Designing a nanobody against a phosphopantetheine attachment site

The starting design is a 120-residue nanobody that finds no well-defined position on its target, a phosphopantetheine attachment site from Eubacteriales. Every structure and change in binding here is predicted, not measured.

Target sequence: MEKQSIIDILTDVKDGIDYENEKNLIDDELLDSFDVVAIVGELDETFDIEITMDDMIPENFNSVDAICALVQKLQEA

Starting nanobody: QGQLVESGGGLVQPGGSLRLSCADAGSTRLIIFMGWYRQAPGKERELVARILVFGIIEYADFVKGRFTISRDNAKSTLYLQMNSLKPEDTAMYYCAKTVLKSRGGSPEYWGQGTRVTVSA

Co-folded model of the target and the binder:
């Protein structure tokens, strides 16, 4: 499933976070700016999408579910 | 690499204002941070202000309250509104960015600079 693939990507960039249950990844500063850029690079490559600066808002990255929704939206574009 | 082109510098009296612009003609993807740095004669280049991902803004202590940084993503243009200018603000002002995924804190790409002179 895409969700598990996304969790695997997140874990590879930064270990030790309960991604399944966390809802404030950005707002609680669990991921910093460099972590997010690395994650975006892996998402772009893995799902053949193009995340842009306009997509870089906390509501798109605060949870695994939000990241999944962003990826799905960009795949349908 | 993308071309950073600064404009808006000039000569201004103390207390005056200037608005600097930086056009980024290169890639628009994956900017870790983009900002303004300055270098006065005989001094090291120093951070003035920068914007990170998610719109996080950082100002140097000496400019907080007088300068405002902003970015127009549609135009790929970074701005620095400078108010209440002082003679000590006289410097070459540079636009700079980092787009690599490394944990480096220093900018990788620099413009040629625009001169700001504040004198009576």

Residues are numbered sequentially along each chain, not by an antibody scheme. All substitutions are in the binder, and each candidate is made from and compared with the parent, the best design so far.

Q: Could you tell me whether R29G with F54G is likely to hurt the interaction?

A: Yes, predicted binding weakens, so the parent stays. Glycine removes a charged side chain from CDR1 and an aromatic one from CDR2, but neither design docks reliably enough for contacts to explain the loss.

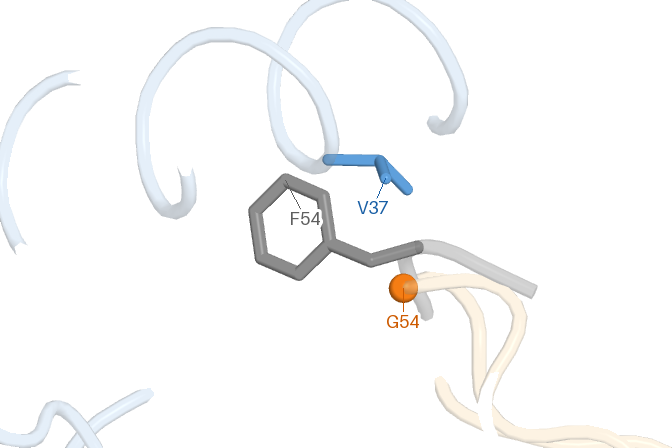
F54G near target V37, with the old binder laid onto the new pose, the old side chain gray, the new one orange and the target blue. Here and below, any dashes link polar atoms that lie close in one sampled model; a bond that most other predictions lack is treated as absent in the text.

Q: Does T28D with G105T raise, lower or preserve binding?

A: It raises predicted binding, and this candidate becomes the parent. Neither D28 in CDR1 nor T105 in CDR3 keeps hold of the target, so any benefit may be indirect, perhaps through loop shape.

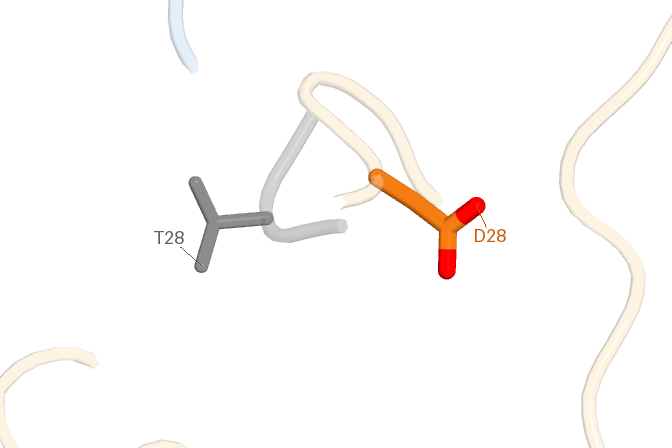
T28D, with no target residue close enough to draw.

Q: What happens to affinity when F54Y is introduced?

A: Predicted affinity falls sharply, and the parent stays. The binder's F54 lies against a hydrophobic patch formed by target I26, V36, M56, I57, P58 and F61. Tyrosine adds only a hydroxyl, yet the candidate has no dependable placement. The patch probably lacks the room or the hydrogen-bond partner that this group needs.

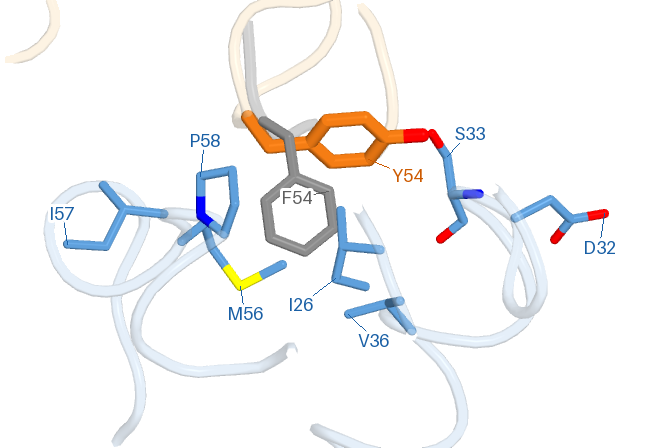
F54Y laid onto the parent's pose, among target I26, V36, M56, I57 and P58.

Q: Tell me if I31T compromises binding.

A: Yes, modelled binding is weaker, so I31 stays. This CDR1 residue only grazes target M53, yet with the smaller, more polar threonine the docking becomes uncertain. So light a contact hardly explains the result.

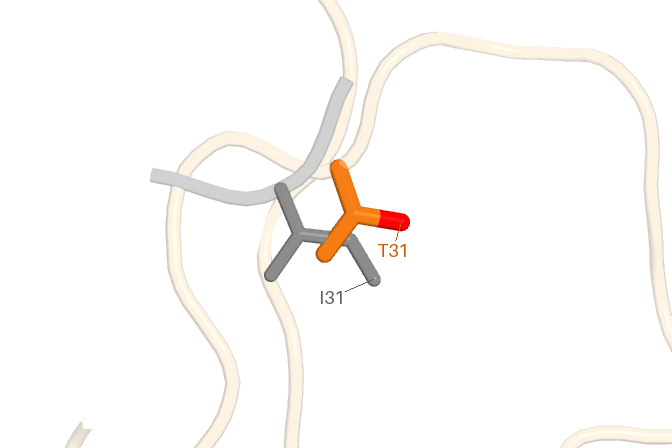
I31T, with no target residue within drawing distance.

Q: Are L30V, L52Y and F54T together likely to hurt the interaction?

A: Yes, they are predicted to hurt it badly, and none is kept. In the parent, L30 rests on target V40, T52 and M56, L52 brushes target S33, and F54 covers the hydrophobic patch. The candidate no longer settles in a clear position. Losing the ring is a plausible cause, though the three effects cannot be separated.

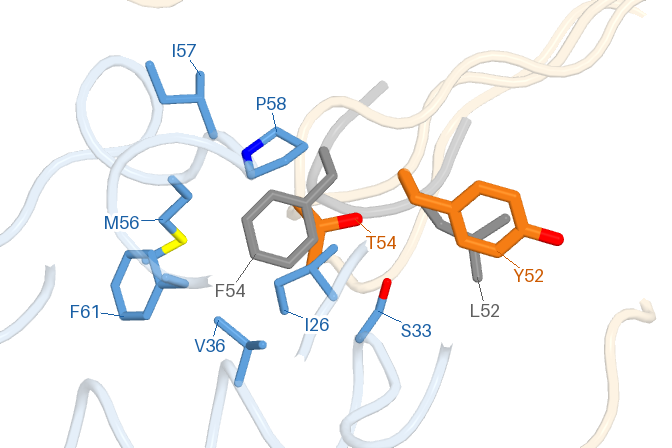
F54T and L52Y with target I26, S33, V36, M56, I57, P58 and F61.

Q: Indicate whether V53L with S102G raises, lowers or preserves binding.

A: It raises computed binding, giving a new parent. In CDR2, the longer leucine keeps valine's contacts with target S33 and M56 and also reaches V36, while G102 gives up a faint touch on target F34. The binder shifts, and its R29 gains a backbone-to-backbone hydrogen bond with target M53. These gains apparently outweigh lost packing on target V40 and F34 and a lost salt bridge from binder R103 to target D32.

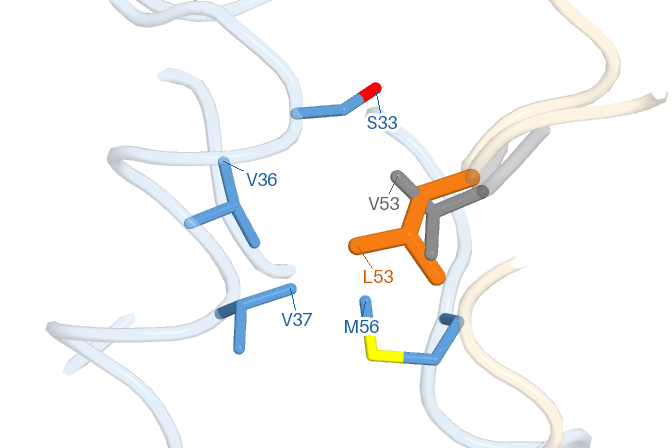
V53L beside target S33, V36, V37 and M56.

Q: What happens to affinity with L30I, I56K, T98L and R103S?

A: Predicted affinity rises, and all four carry forward. K56 in CDR2 forms a salt bridge with target E29, where isoleucine had no lasting contact. L98 in CDR3 just reaches target F34, against which binder I32 packs again. Position 30 trades target M56 for T52 while keeping M53, and S103 loses arginine's contact with target E45. The charge pair and the extra hydrophobic cover may both help.

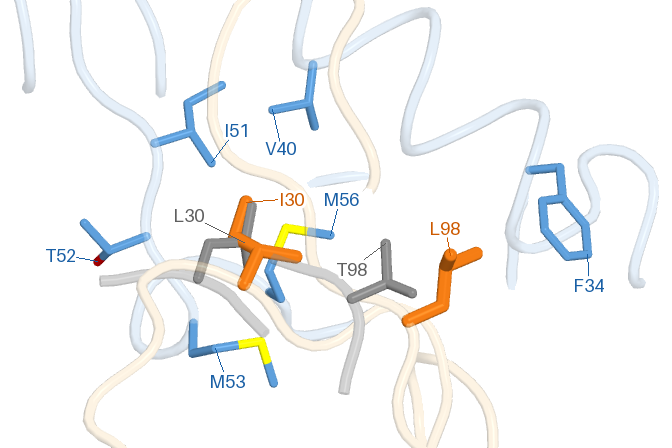
L30I and T98L with target F34, V40, T52, M53 and M56.

Q: Tell me if R29Q with I31Y compromises binding.

A: Yes, severely in the prediction, so the parent stands. R29 forms a salt bridge with target D44, lies against E50 and T52, and hydrogen-bonds to the backbones of I51 and M53. Neutral glutamine merely skims target M53. Binder Y31 and L53 now press on that methionine, but binder L52 loses its packing on target S33. Either substitution could be responsible.

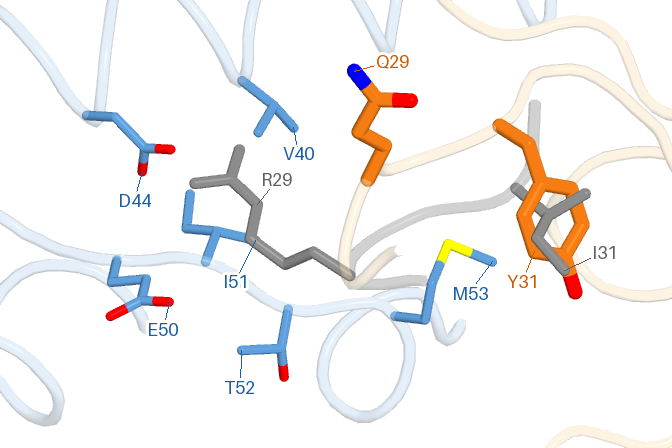
R29Q and I31Y with target D44, E50, I51, T52 and M53.

Q: Would you expect L100K, S106L and E108L to hurt the interaction?

A: No, they are predicted to help, and this candidate becomes the parent. All three lie in CDR3. K100 leans on target V37 as leucine did, which lysine's long hydrocarbon stem allows. L106 newly brushes the same valine, and position 108 still makes no lasting contact. Binder L53 gains target M53, while binder I30 loses target T52. The added net positive charge may suit this acidic target.

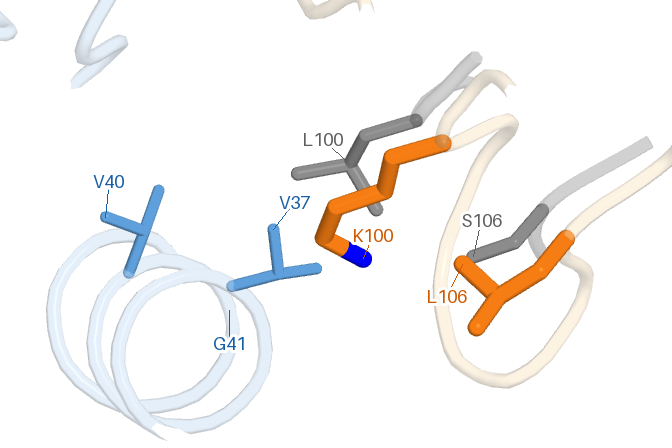
L100K and S106L near target V37, V40 and G41.

Q: Does R29F with K56V raise, lower or preserve binding?

A: It roughly preserves predicted binding, and the parent stays. The salt bridges from R29 to target D44 and from K56 to target E29 disappear, and F29 only grazes target M53. However, binder K100 now pairs with target D44 and lies along V40, and binder I30 regains target T52, which may compensate.

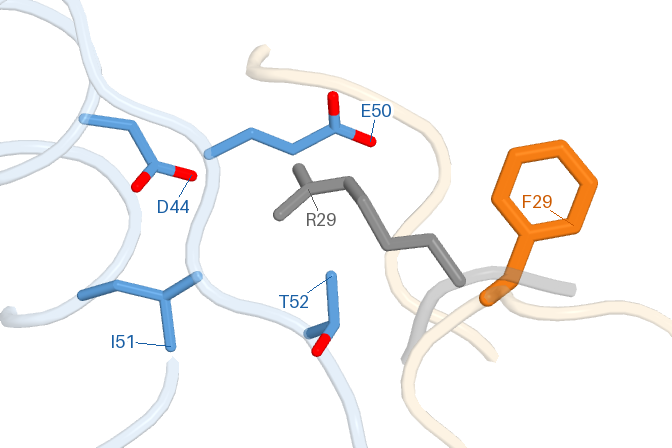
R29F with target D44, E50, I51 and T52.

Q: What happens to affinity when L52P goes into the binder?

A: Computed affinity falls steeply, so L52 stays. Leucine sits against target S33, which proline scarcely meets. Binder F54 gains a backbone hydrogen bond to that serine but loses target F61, and binder L53 loses its packing on target S33 and V36. Proline's constrained backbone probably distorts CDR2 and displaces these neighbours.

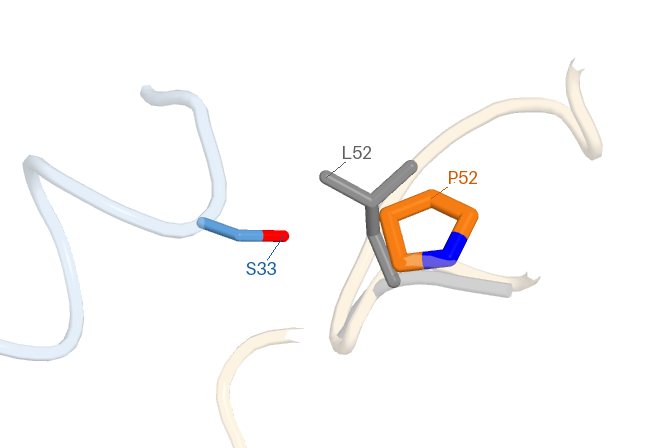
L52P beside target S33.

Q: Tell me if I30A, I32L, L53Y and K100N together compromise binding.

A: Yes, predicted binding is far weaker, and all are dropped. In the parent, I30 meets target M53, I32 covers target F34 and V37, and K100 also rests on that valine. L53 nestles among target S33, V36, M53 and M56, with a backbone hydrogen bond to the serine. The candidate cannot be placed with confidence. Tyrosine may crowd its site while alanine and asparagine remove packing, but no single cause is isolated.

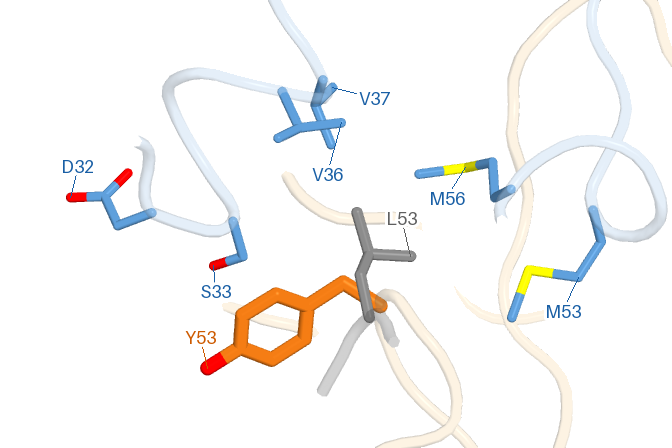
L53Y among target S33, V36, V37, M53 and M56.

Q: Is I30F with F54L likely to hurt the interaction?

A: Yes, the predicted loss is large, and the parent remains. L54 keeps most of the hydrophobic patch but misses target F61. F30 lies on target V40 instead of M53, and binder R29 loses its packing on target T52 and its backbone bond to M53. Hydrophobicity alone seems insufficient, with shape mattering at one or both positions.

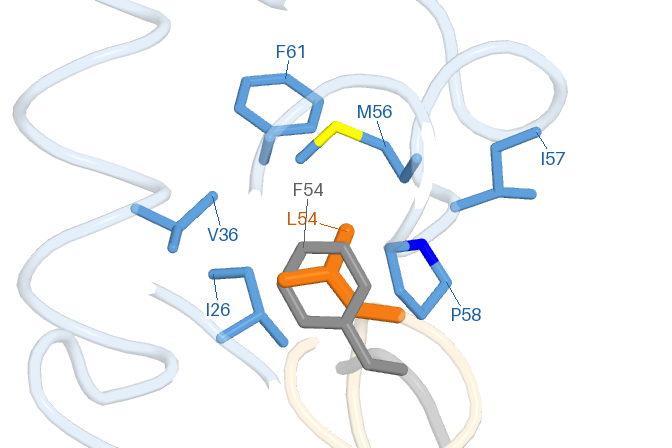
F54L among target I26, V36, M56, I57, P58 and F61.

Q: Indicate whether R29F, L52G, I57L and K100R raise, lower or preserve binding.

A: They greatly lower modelled binding and are discarded. F29 loses all of arginine's contacts, G52 hardly reaches target S33, and position 57 stays out of the interface. Binder I32 trades target F34 for S33, and binder L53 loses target M53. R100 keeps target V37 and pairs with D44, but this is not enough. Since R29F is tolerated in an earlier combination, a loosening of CDR2 by glycine is a reasonable suspect.

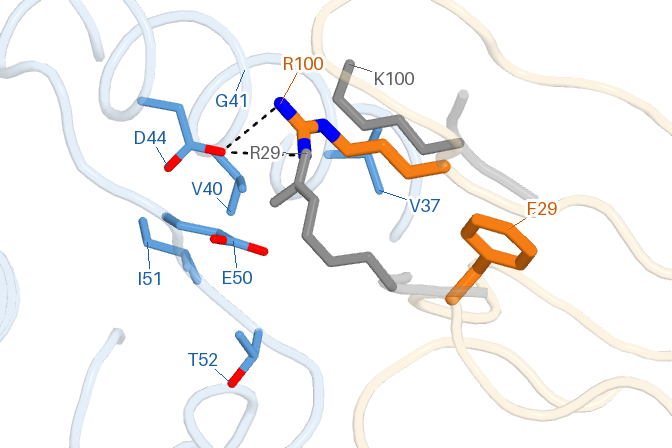
R29F and K100R with target V37, V40, D44, E50 and T52.

Q: What happens to affinity with R29H and I30D?

A: Predicted affinity drops a long way, so the parent stays. H29 keeps none of arginine's contacts. D30 lies against target T52 and M53 and hydrogen-bonds to the latter's backbone, but it brings a negative charge near target E50, which probably repels it. The binder shifts, with I32 and L98 leaving target F34 and K100 leaving target V37. New packing elsewhere apparently fails to compensate.

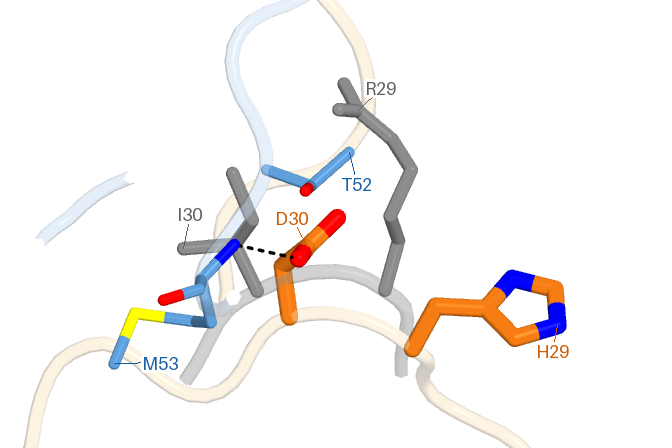
R29H and I30D near target T52 and M53, with the old binder laid onto the new pose.

Q: Tell me if V99L compromises binding.

A: It doesn't; predicted binding strengthens, making this the parent. Neither side chain holds the target at this CDR3 position, so the effect looks indirect. The neighbouring K100 gains packing on target V40 and a salt bridge with D44, and binder I30 regains target T52. Meanwhile, R29 gives up its links to target D44, E50 and I51. Leucine may adjust the loop to position the lysine better.

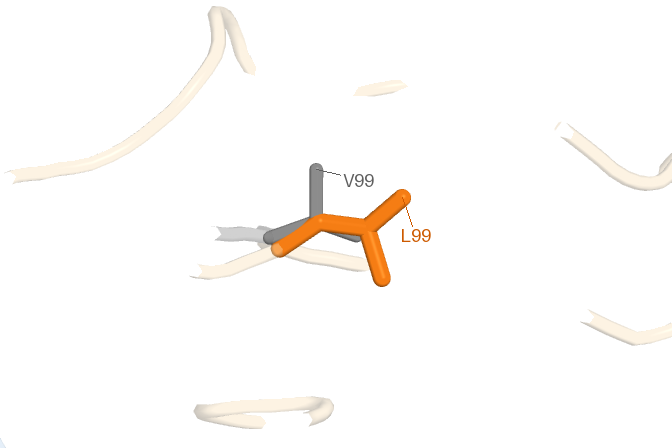
V99L, with no target residue near enough to show.

Q: Could you tell me whether I31T with G104F is likely to hurt the interaction?

A: Yes, it is expected to weaken binding, and neither is kept. T31 brushes target M53 as isoleucine does, while F104 in CDR3 loses glycine's light touch on target V37. These contacts explain little, although I31T also fares worse on its own.

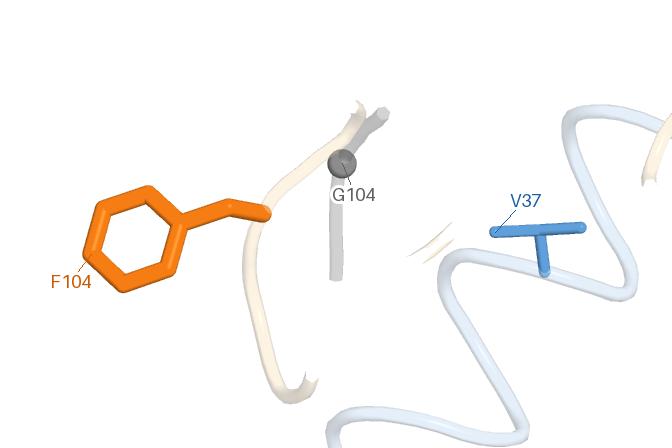
G104F near target V37.

The best design overall is the V99L candidate, which has a confidently modelled interface and is predicted to bind far better than the start. It carries T28D, L30I, V53L, I56K, T98L, V99L, L100K, S102G, R103S, G105T, S106L and E108L.

Final sequence: QGQLVESGGGLVQPGGSLRLSCADAGSDRIIIFMGWYRQAPGKERELVARILLFGKIEYADFVKGRFTISRDNAKSTLYLQMNSLKPEDTAMYYCAKLLKKGSGTLPLYWGQGTRVTVSA

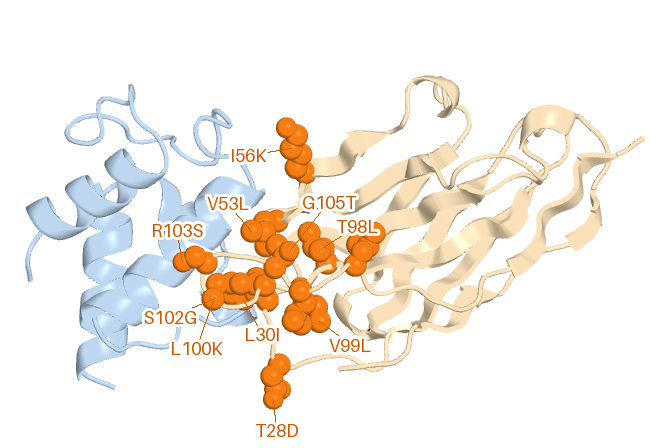
The final complex, with the target pale blue, the binder pale orange and side chains that differ from the start as orange spheres.

The predictions favor a hydrophobic centre built on CDR2. Phenylalanine at binder position 54 covers target I26, V36, M56, I57, P58 and F61, leucine at 53 fits against target S33, V36 and M56, and leucine at 52 rests on target S33. Aliphatic side chains extend this surface, with I30 on target T52, M53 and M56, I32 on target F34 and V37, and L98 on target F34.

Around that centre, the favored designs set positive charges against the target's acids: K56 pairs with target E29, and K100, apparently aided by L99, pairs with target D44. The predictions argue against tyrosine at binder position 54, proline at 52 and threonine at 31, each tried alone. Less certainly, because they appear only in combinations, they also disfavor smaller residues at 54, glycine or tyrosine at 52, tyrosine at 53, and an acid at 30 beside target E50.